Target, shikimate kinase from Bacteroidota: MGLTFYIGFMGCGKSTLGRLHAAEQGKRFVDLDAVFLQETGKTPAIYLTHKGEPAFRKEEQKVLHKTVAQWMADGRPAQIIACGGGTPCFFDNLQFMKEHGHVVFIDTPLATILDRLMRQPERWPLAQKQAPQILYKERRKWYEQAHERLVP

Starting binder: ISYEAKSAARDVAHEEFKKDPKDGSIKTVEFESGGKKYRAVARLKLFKAMPSALSIRLLSIEQIG

In silico complex, binder last:
Amino acid sequence: MGLTFYIGFMGCGKSTLGRLHAAEQGKRFVDLDAVFLQETGKTPAIYLTHKGEPAFRKEEQKVLHKTVAQWMADGRPAQIIACGGGTPCFFDNLQFMKEHGHVVFIDTPLATILDRLMRQPERWPLAQKQAPQILYKERRKWYEQAHERLVP
Amino acid sequence: ISYEAKSAARDVAHEEFKKDPKDGSIKTVEFESGGKKYRAVARLKLFKAMPSALSIRLLSIEQIG
């Protein structure tokens, strides 16, 4: 398959693993958070903080669609897209991903994720508003619908 | 086939692949979920970048009981 999406909770390592695996497989790598920054001039964290979640999720969906459209326009090269932790959980985004490519859930142990979140709390503002364990449980039902599960 | 059954299939397959993980290997597992019995076929993918990571894709799943 030409297009692969890496999904999973914040702090699971989607971008790190996606970049490494793309290099190993000779694939292009795109980080959706980087595209978001390029398109809006703000990181997801800053945009979420300043504009609120409804506005952020609408913009995130637009960025997702634009990234896939660019992939098509580029001739559908072999590519991994690392998605934001909430990206598959809103609108029809997960179904959109499944229609265009192969979806991989990065199932990093929650204890590892929590340790990472504690080390850089400013990086993940949603973890400051809600206990990450609760948010993780709410979101796991989306991640488990992936085609493939990668357990690091 | 429900996502709960597919998730259970990947959990069981993961435990089986851990015993002797080989890139590209295929295993058949049988398990129960929600009072029903299933048979699933799964394939393992390994990466050099993190060789302890197990990536598991279901090839098929069917109810057998």

All structures here were computed, and every effect on binding is a prediction rather than a measurement.

## Variant 1: R57F

Binder R57, on strand 3, lay against target H102 and E148. Once R57F was introduced, the binder was predicted to hold the target more loosely. Phenylalanine touched the same residues, so the cost may have been the loss of positive charge beside acidic E148. The starting design remained the running best.

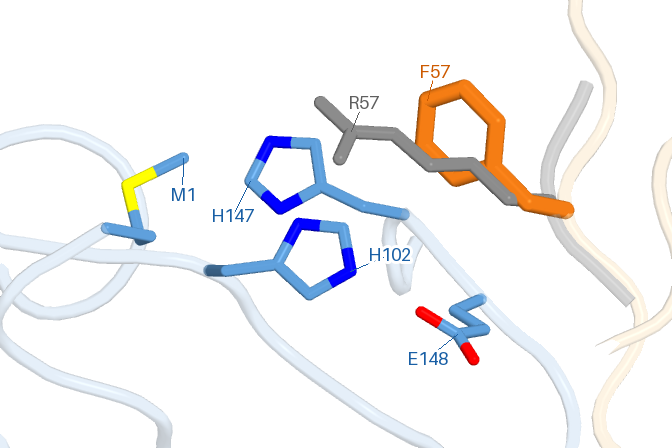
R57F near target H102 and E148, with the old side chain gray, the new one orange and target residues blue. Throughout, dashed lines are the polar contacts of just the one model drawn; the description keeps to bonds found in a majority of the models.

## Variant 2: K45R

Binder K45, on strand 2, formed a salt bridge with target E148. The K45R variant showed better predicted binding and became the running best. Arginine kept the bridge, and its broad guanidinium group perhaps paired better with the carboxylate.

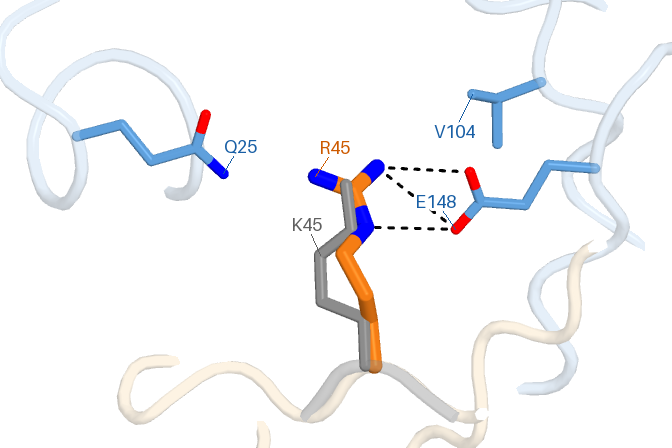
K45R beside target Q25, V104 and E148.

## Variant 3: M50S

Binder loop residue M50 rested against target L17 and P152. M50S was computed to be favorable and was carried forward. Serine exchanged those contacts for a hydrogen bond to target H21, suggesting that a small polar group suited this spot.

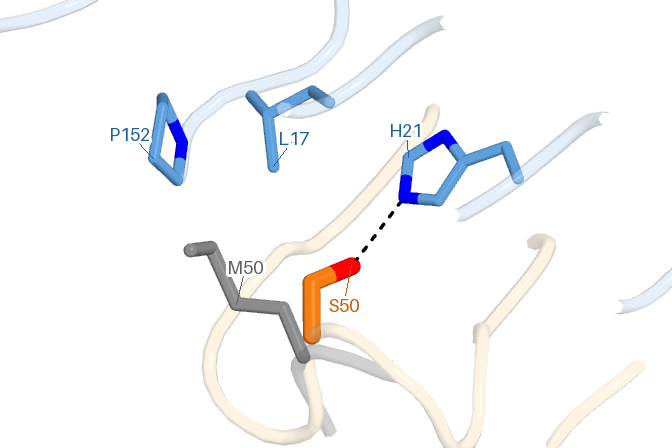
M50S among target L17, H21 and P152.

## Variant 4: S55Y

Binder S55, on strand 3, hydrogen-bonded to target E148 and touched L150. Following S55Y, predicted binding was reduced, so serine stayed. Tyrosine packed against target V104, E148 and L150, but both the hydrogen bond and the binder's R45 salt bridge disappeared. The ring probably disrupted the polar contacts around E148.

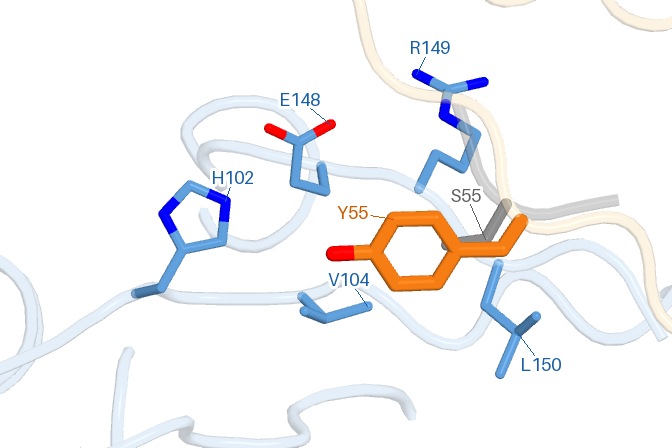
S55Y near target V104, E148 and L150.

## Variant 5: K48Y

Binder loop residue K48 hydrogen-bonded through its backbone to target E24. With K48Y, modelled engagement remained about steady, and lysine was retained. Tyrosine added packing against E24 and preserved the backbone bond, which evidently did not require lysine.

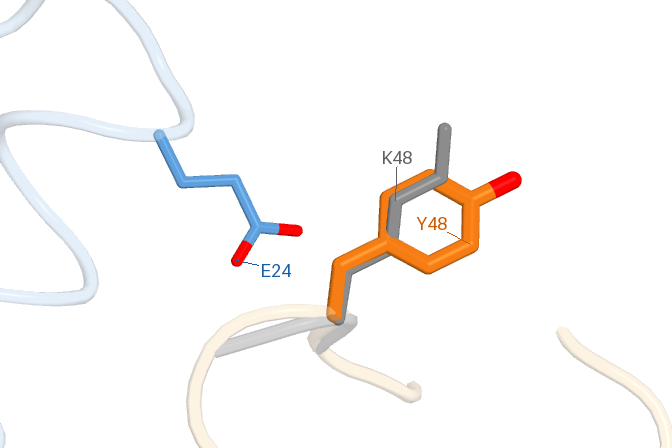
K48Y beside target E24.

## Variant 6: Y3W + R43K + A49S + L54M

Binder Y3, on helix 1, hydrogen-bonded to target K98 and touched Q145, while binder R43, on strand 2, had no lasting contact. The binder's loop residue A49 touched target L20 and made a backbone bond to E24. On strand 3, binder L54 paired backbones with target V151.

With all four substitutions, the binder was predicted to bind more tightly, and it became the running best. Tryptophan lay against target K141 and E144, serine added a hydrogen bond to target E24, methionine kept the backbone pairing, and lysine remained unengaged. Binder S7 also gained a hydrogen bond to target E144. The tryptophan and new serine were plausible contributors, but neither was tested alone.

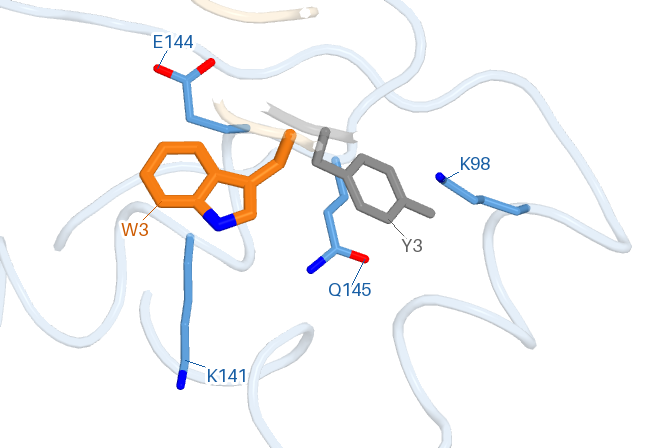
Y3W among target K98, K141, E144 and Q145.

## Variant 7: S49N + R57Q

Binder S49 held target E24 through backbone and side chain, and binder R57 touched target H102 and E148. This variant showed much poorer predicted binding and was discarded. Asparagine kept only the backbone bond, while glutamine lost the H102 contact and the positive charge. Either substitution could have been responsible.

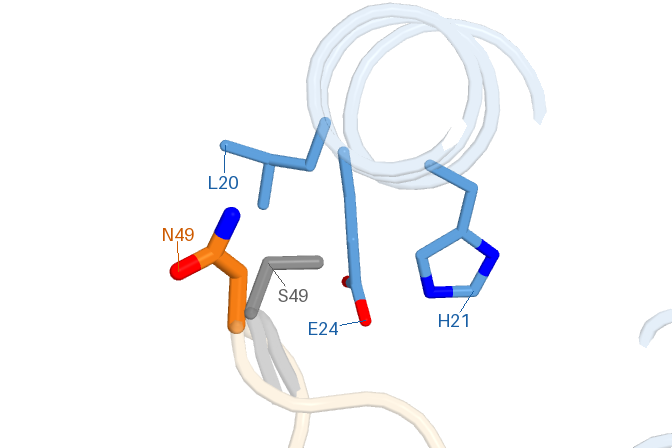
S49N near target L20, H21 and E24.

## Variant 8: K48N + S55W

Binder K48 made its backbone bond to target E24, and binder S55 bonded to target E148 and touched L150. The pair was computed to be strongly unfavorable and was dropped. Asparagine made no stable contact. Tryptophan spread across target H21, V104, E148 and L150 without serine's hydrogen bond, while binder F47 lost its packing against H21 and L150. As with S55Y, bulk seemed to displace a neighbor, although K48N may have shared the blame.

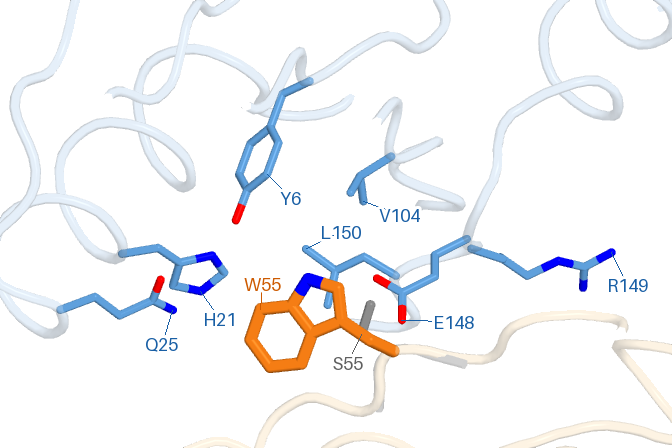
S55W among target H21, V104, E148 and L150.

## Variant 9: R10Y + M54L

Binder R10, on helix 1, bonded to the target backbone at E144 and A146, formed a salt bridge with E144, and lay against like-charged R149. Binder M54 paired with target V151. Following R10Y + M54L, predicted binding was essentially unaltered, and the running best stood.

Tyrosine touched target R149 and bonded to the H147 backbone, and leucine kept the pairing. The salt bridge from binder D11 to target R149 was lost. Relief of charge repulsion may have offset the missing bonds.

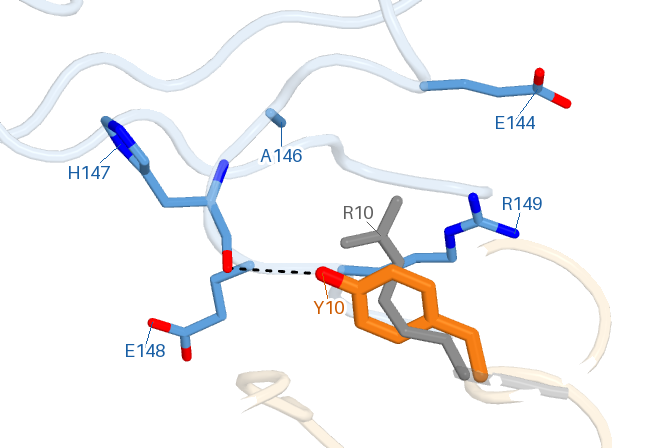
R10Y near target E144, A146, H147 and R149.

## Variant 10: R45Q

Binder R45 bridged to target E148 while sitting near the target's positive K27. With R45Q, modelled engagement faded, so arginine stayed. Glutamine only grazed target Q25 and E148. Together with K45R, this suggested that the salt bridge mattered and that arginine made it best.

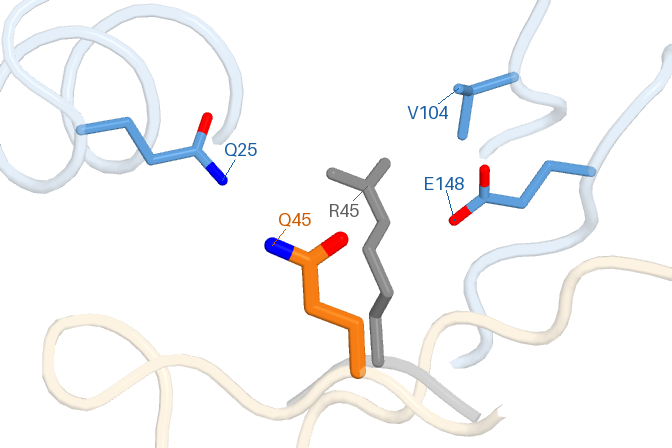
R45Q beside target Q25, V104 and E148.

## Variant 11: S52N

Binder loop residue S52 merely brushed target V151 and P152. Once S52N was introduced, the binder was expected to bind much as before, and the substitution was not kept. Asparagine was equally peripheral, which probably explained the indifference.

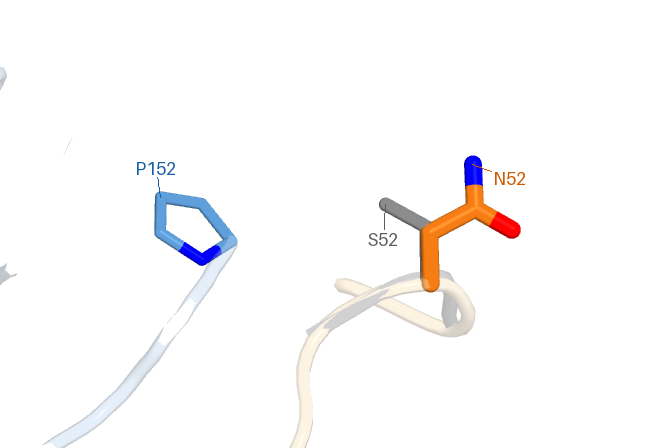
S52N beside target P152.

## Variant 12: M54Y

Binder M54 engaged target V151 through the backbone. The M54Y variant showed poorer predicted binding and was set aside. Tyrosine added packing against V151, but binder W3 lost contact with target K141, and binder S7 and R10 each lost a hydrogen bond to target E144. The ring may have nudged helix 1 out of place.

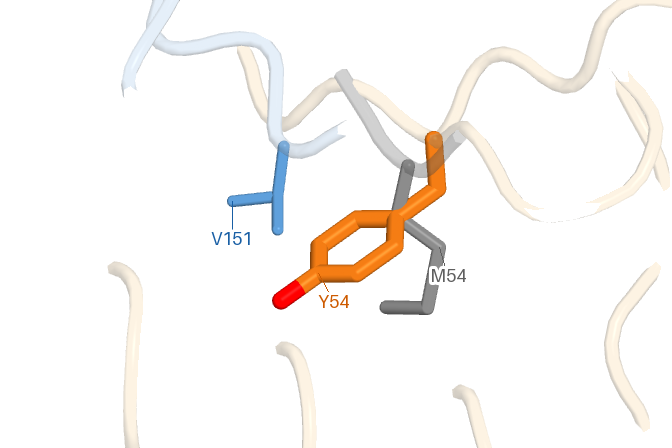
M54Y beside target V151.

## Variant 13: K48S + S49D

Binder K48 and S49 both hydrogen-bonded to target E24. Their joint replacement was predicted to be highly unfavorable and was rejected. Binder S48 gained a side-chain bond to E24, but D49 lost both bonds of the old serine and lay against target L20 and E24. Repulsion between the carboxylates was a likely cause, perhaps compounded by removing lysine's charge.

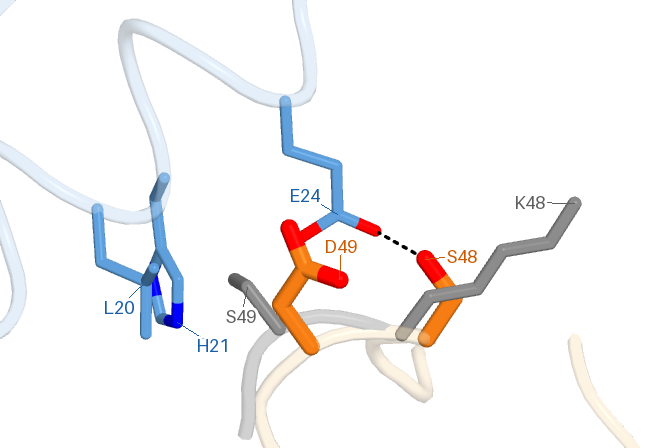
K48S + S49D near target L20, H21 and E24.

## Variant 14: S7I + R10K + F47Y + I56K

On helix 1, binder S7 and R10 bonded to target E144, with R10 also reaching target A146. Binder loop residue F47 covered target H21, E24 and L150, and binder I56, on strand 3, paired backbones with target R149. Following these substitutions, predicted binding was greatly reduced, and none was kept.

Binder I7 and K10 lacked the bonds to E144, while Y47 kept the old ring's contacts. Binder K56 added a bond to the R149 backbone but brought positive charge toward that arginine. The damage could not be assigned to any one substitution.

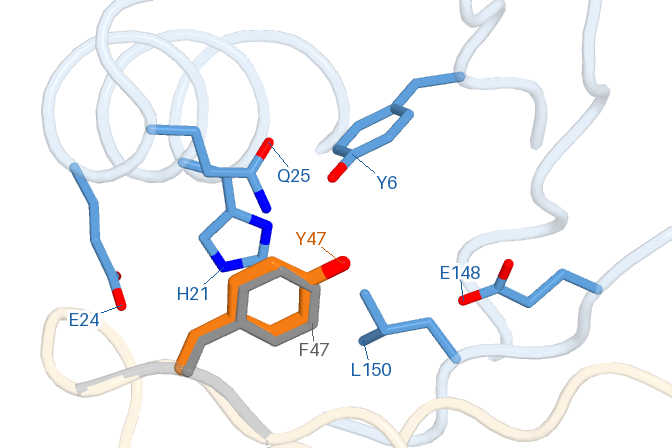
F47Y among target H21, E24 and L150.

## Variant 15: S52Y + A53S + M54W + S55K

In the binder loop, S52 skimmed target V151 and P152, and A53 rested on target L150 and P152. Binder M54 and S55 bonded to target V151 and E148, respectively. Modelled engagement faded sharply with this variant, which was discarded. It could not be placed reliably on the target, so no contacts could explain the result, although large rings at positions 54 and 55 had already fared poorly.

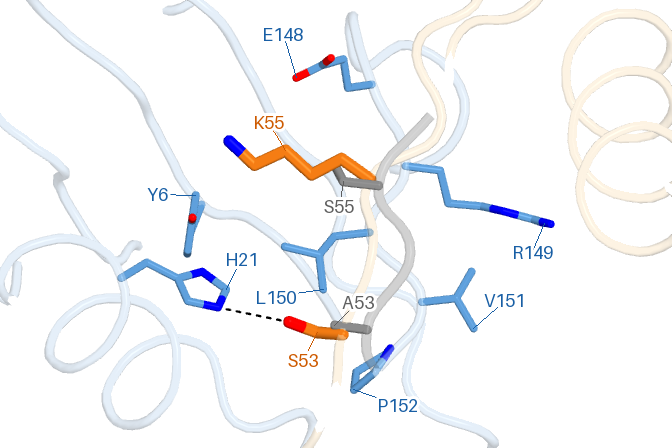
A53S + S55K with target E148, L150 and P152.

## Variant 16: S7A + I56N

Binder S7 hydrogen-bonded to target E144, and binder I56 paired with target R149. Once S7A + I56N was introduced, the binder was predicted to bind more tightly, and it became the running best. Alanine still touched E144 without the hydrogen bond, and asparagine kept the backbone pairing. Binder R10 gained packing against target H147 and E148, as did binder S49 against target E24. The interface may have settled more closely, through either substitution or both.

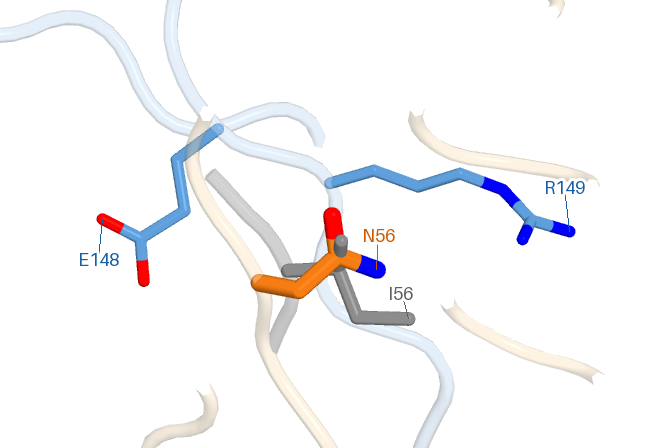
I56N beside target E148 and R149.

## Variant 17: S50H

Binder S50 hydrogen-bonded to target H21. The S50H variant showed much poorer predicted binding, so serine stayed. Histidine lost that bond and lay against target L17 and P152, as methionine had, while binder R10 lost its newly gained packing. This supported the inference that position 50 favored a small partner for H21.

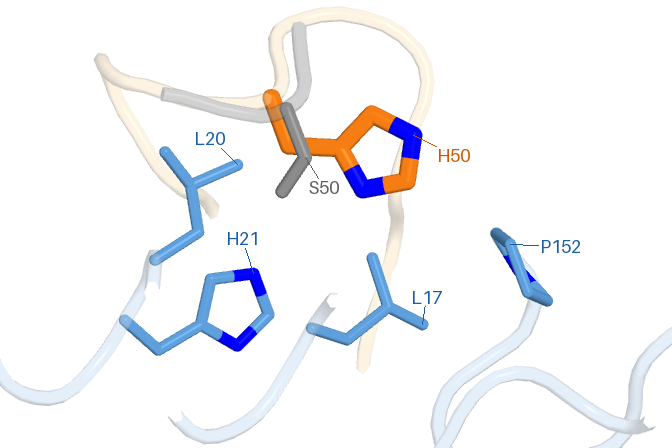
S50H among target L17, H21 and P152.

## The resulting design

The overall best was variant 16, carrying Y3W + S7A + R43K + K45R + A49S + M50S + L54M + I56N. It was predicted to bind far better than the starting design, with a confidently modelled interface.

Final binder: ISWEAKAAARDVAHEEFKKDPKDGSIKTVEFESGGKKYRAVAKLRLFKSSPSAMSNRLLSIEQIG

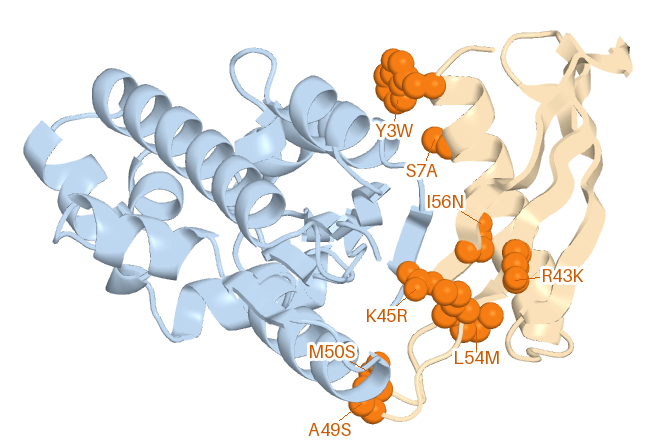
The final complex, with the target pale blue, the binder pale orange and the substituted side chains as orange spheres.

## What the predictions favored

The predictions favored a binder strand whose backbone at positions 54 and 56 paired with target V151 and R149. Around target E148, they preferred arginine at binder positions 45 and 57 and a small hydrogen-bonding serine at 55. Serine at 50 suited target H21. Single substitutions supported each of these side-chain choices.

Serine at 49, facing target E24, was favored only in combination, as were tryptophan at 3, alanine at 7 and asparagine at 56. Binder F47 supplied aromatic packing against target H21 and L150, while binder R10 and D11 supplied polar contacts, though none of the three was tested alone.

The predictions argued against large rings at binder positions 50, 54 and 55, against removing positive charge near target E148, and probably against an acidic residue beside target E24. Extra packing tended not to pay when it displaced a salt bridge or a neighbor's contacts.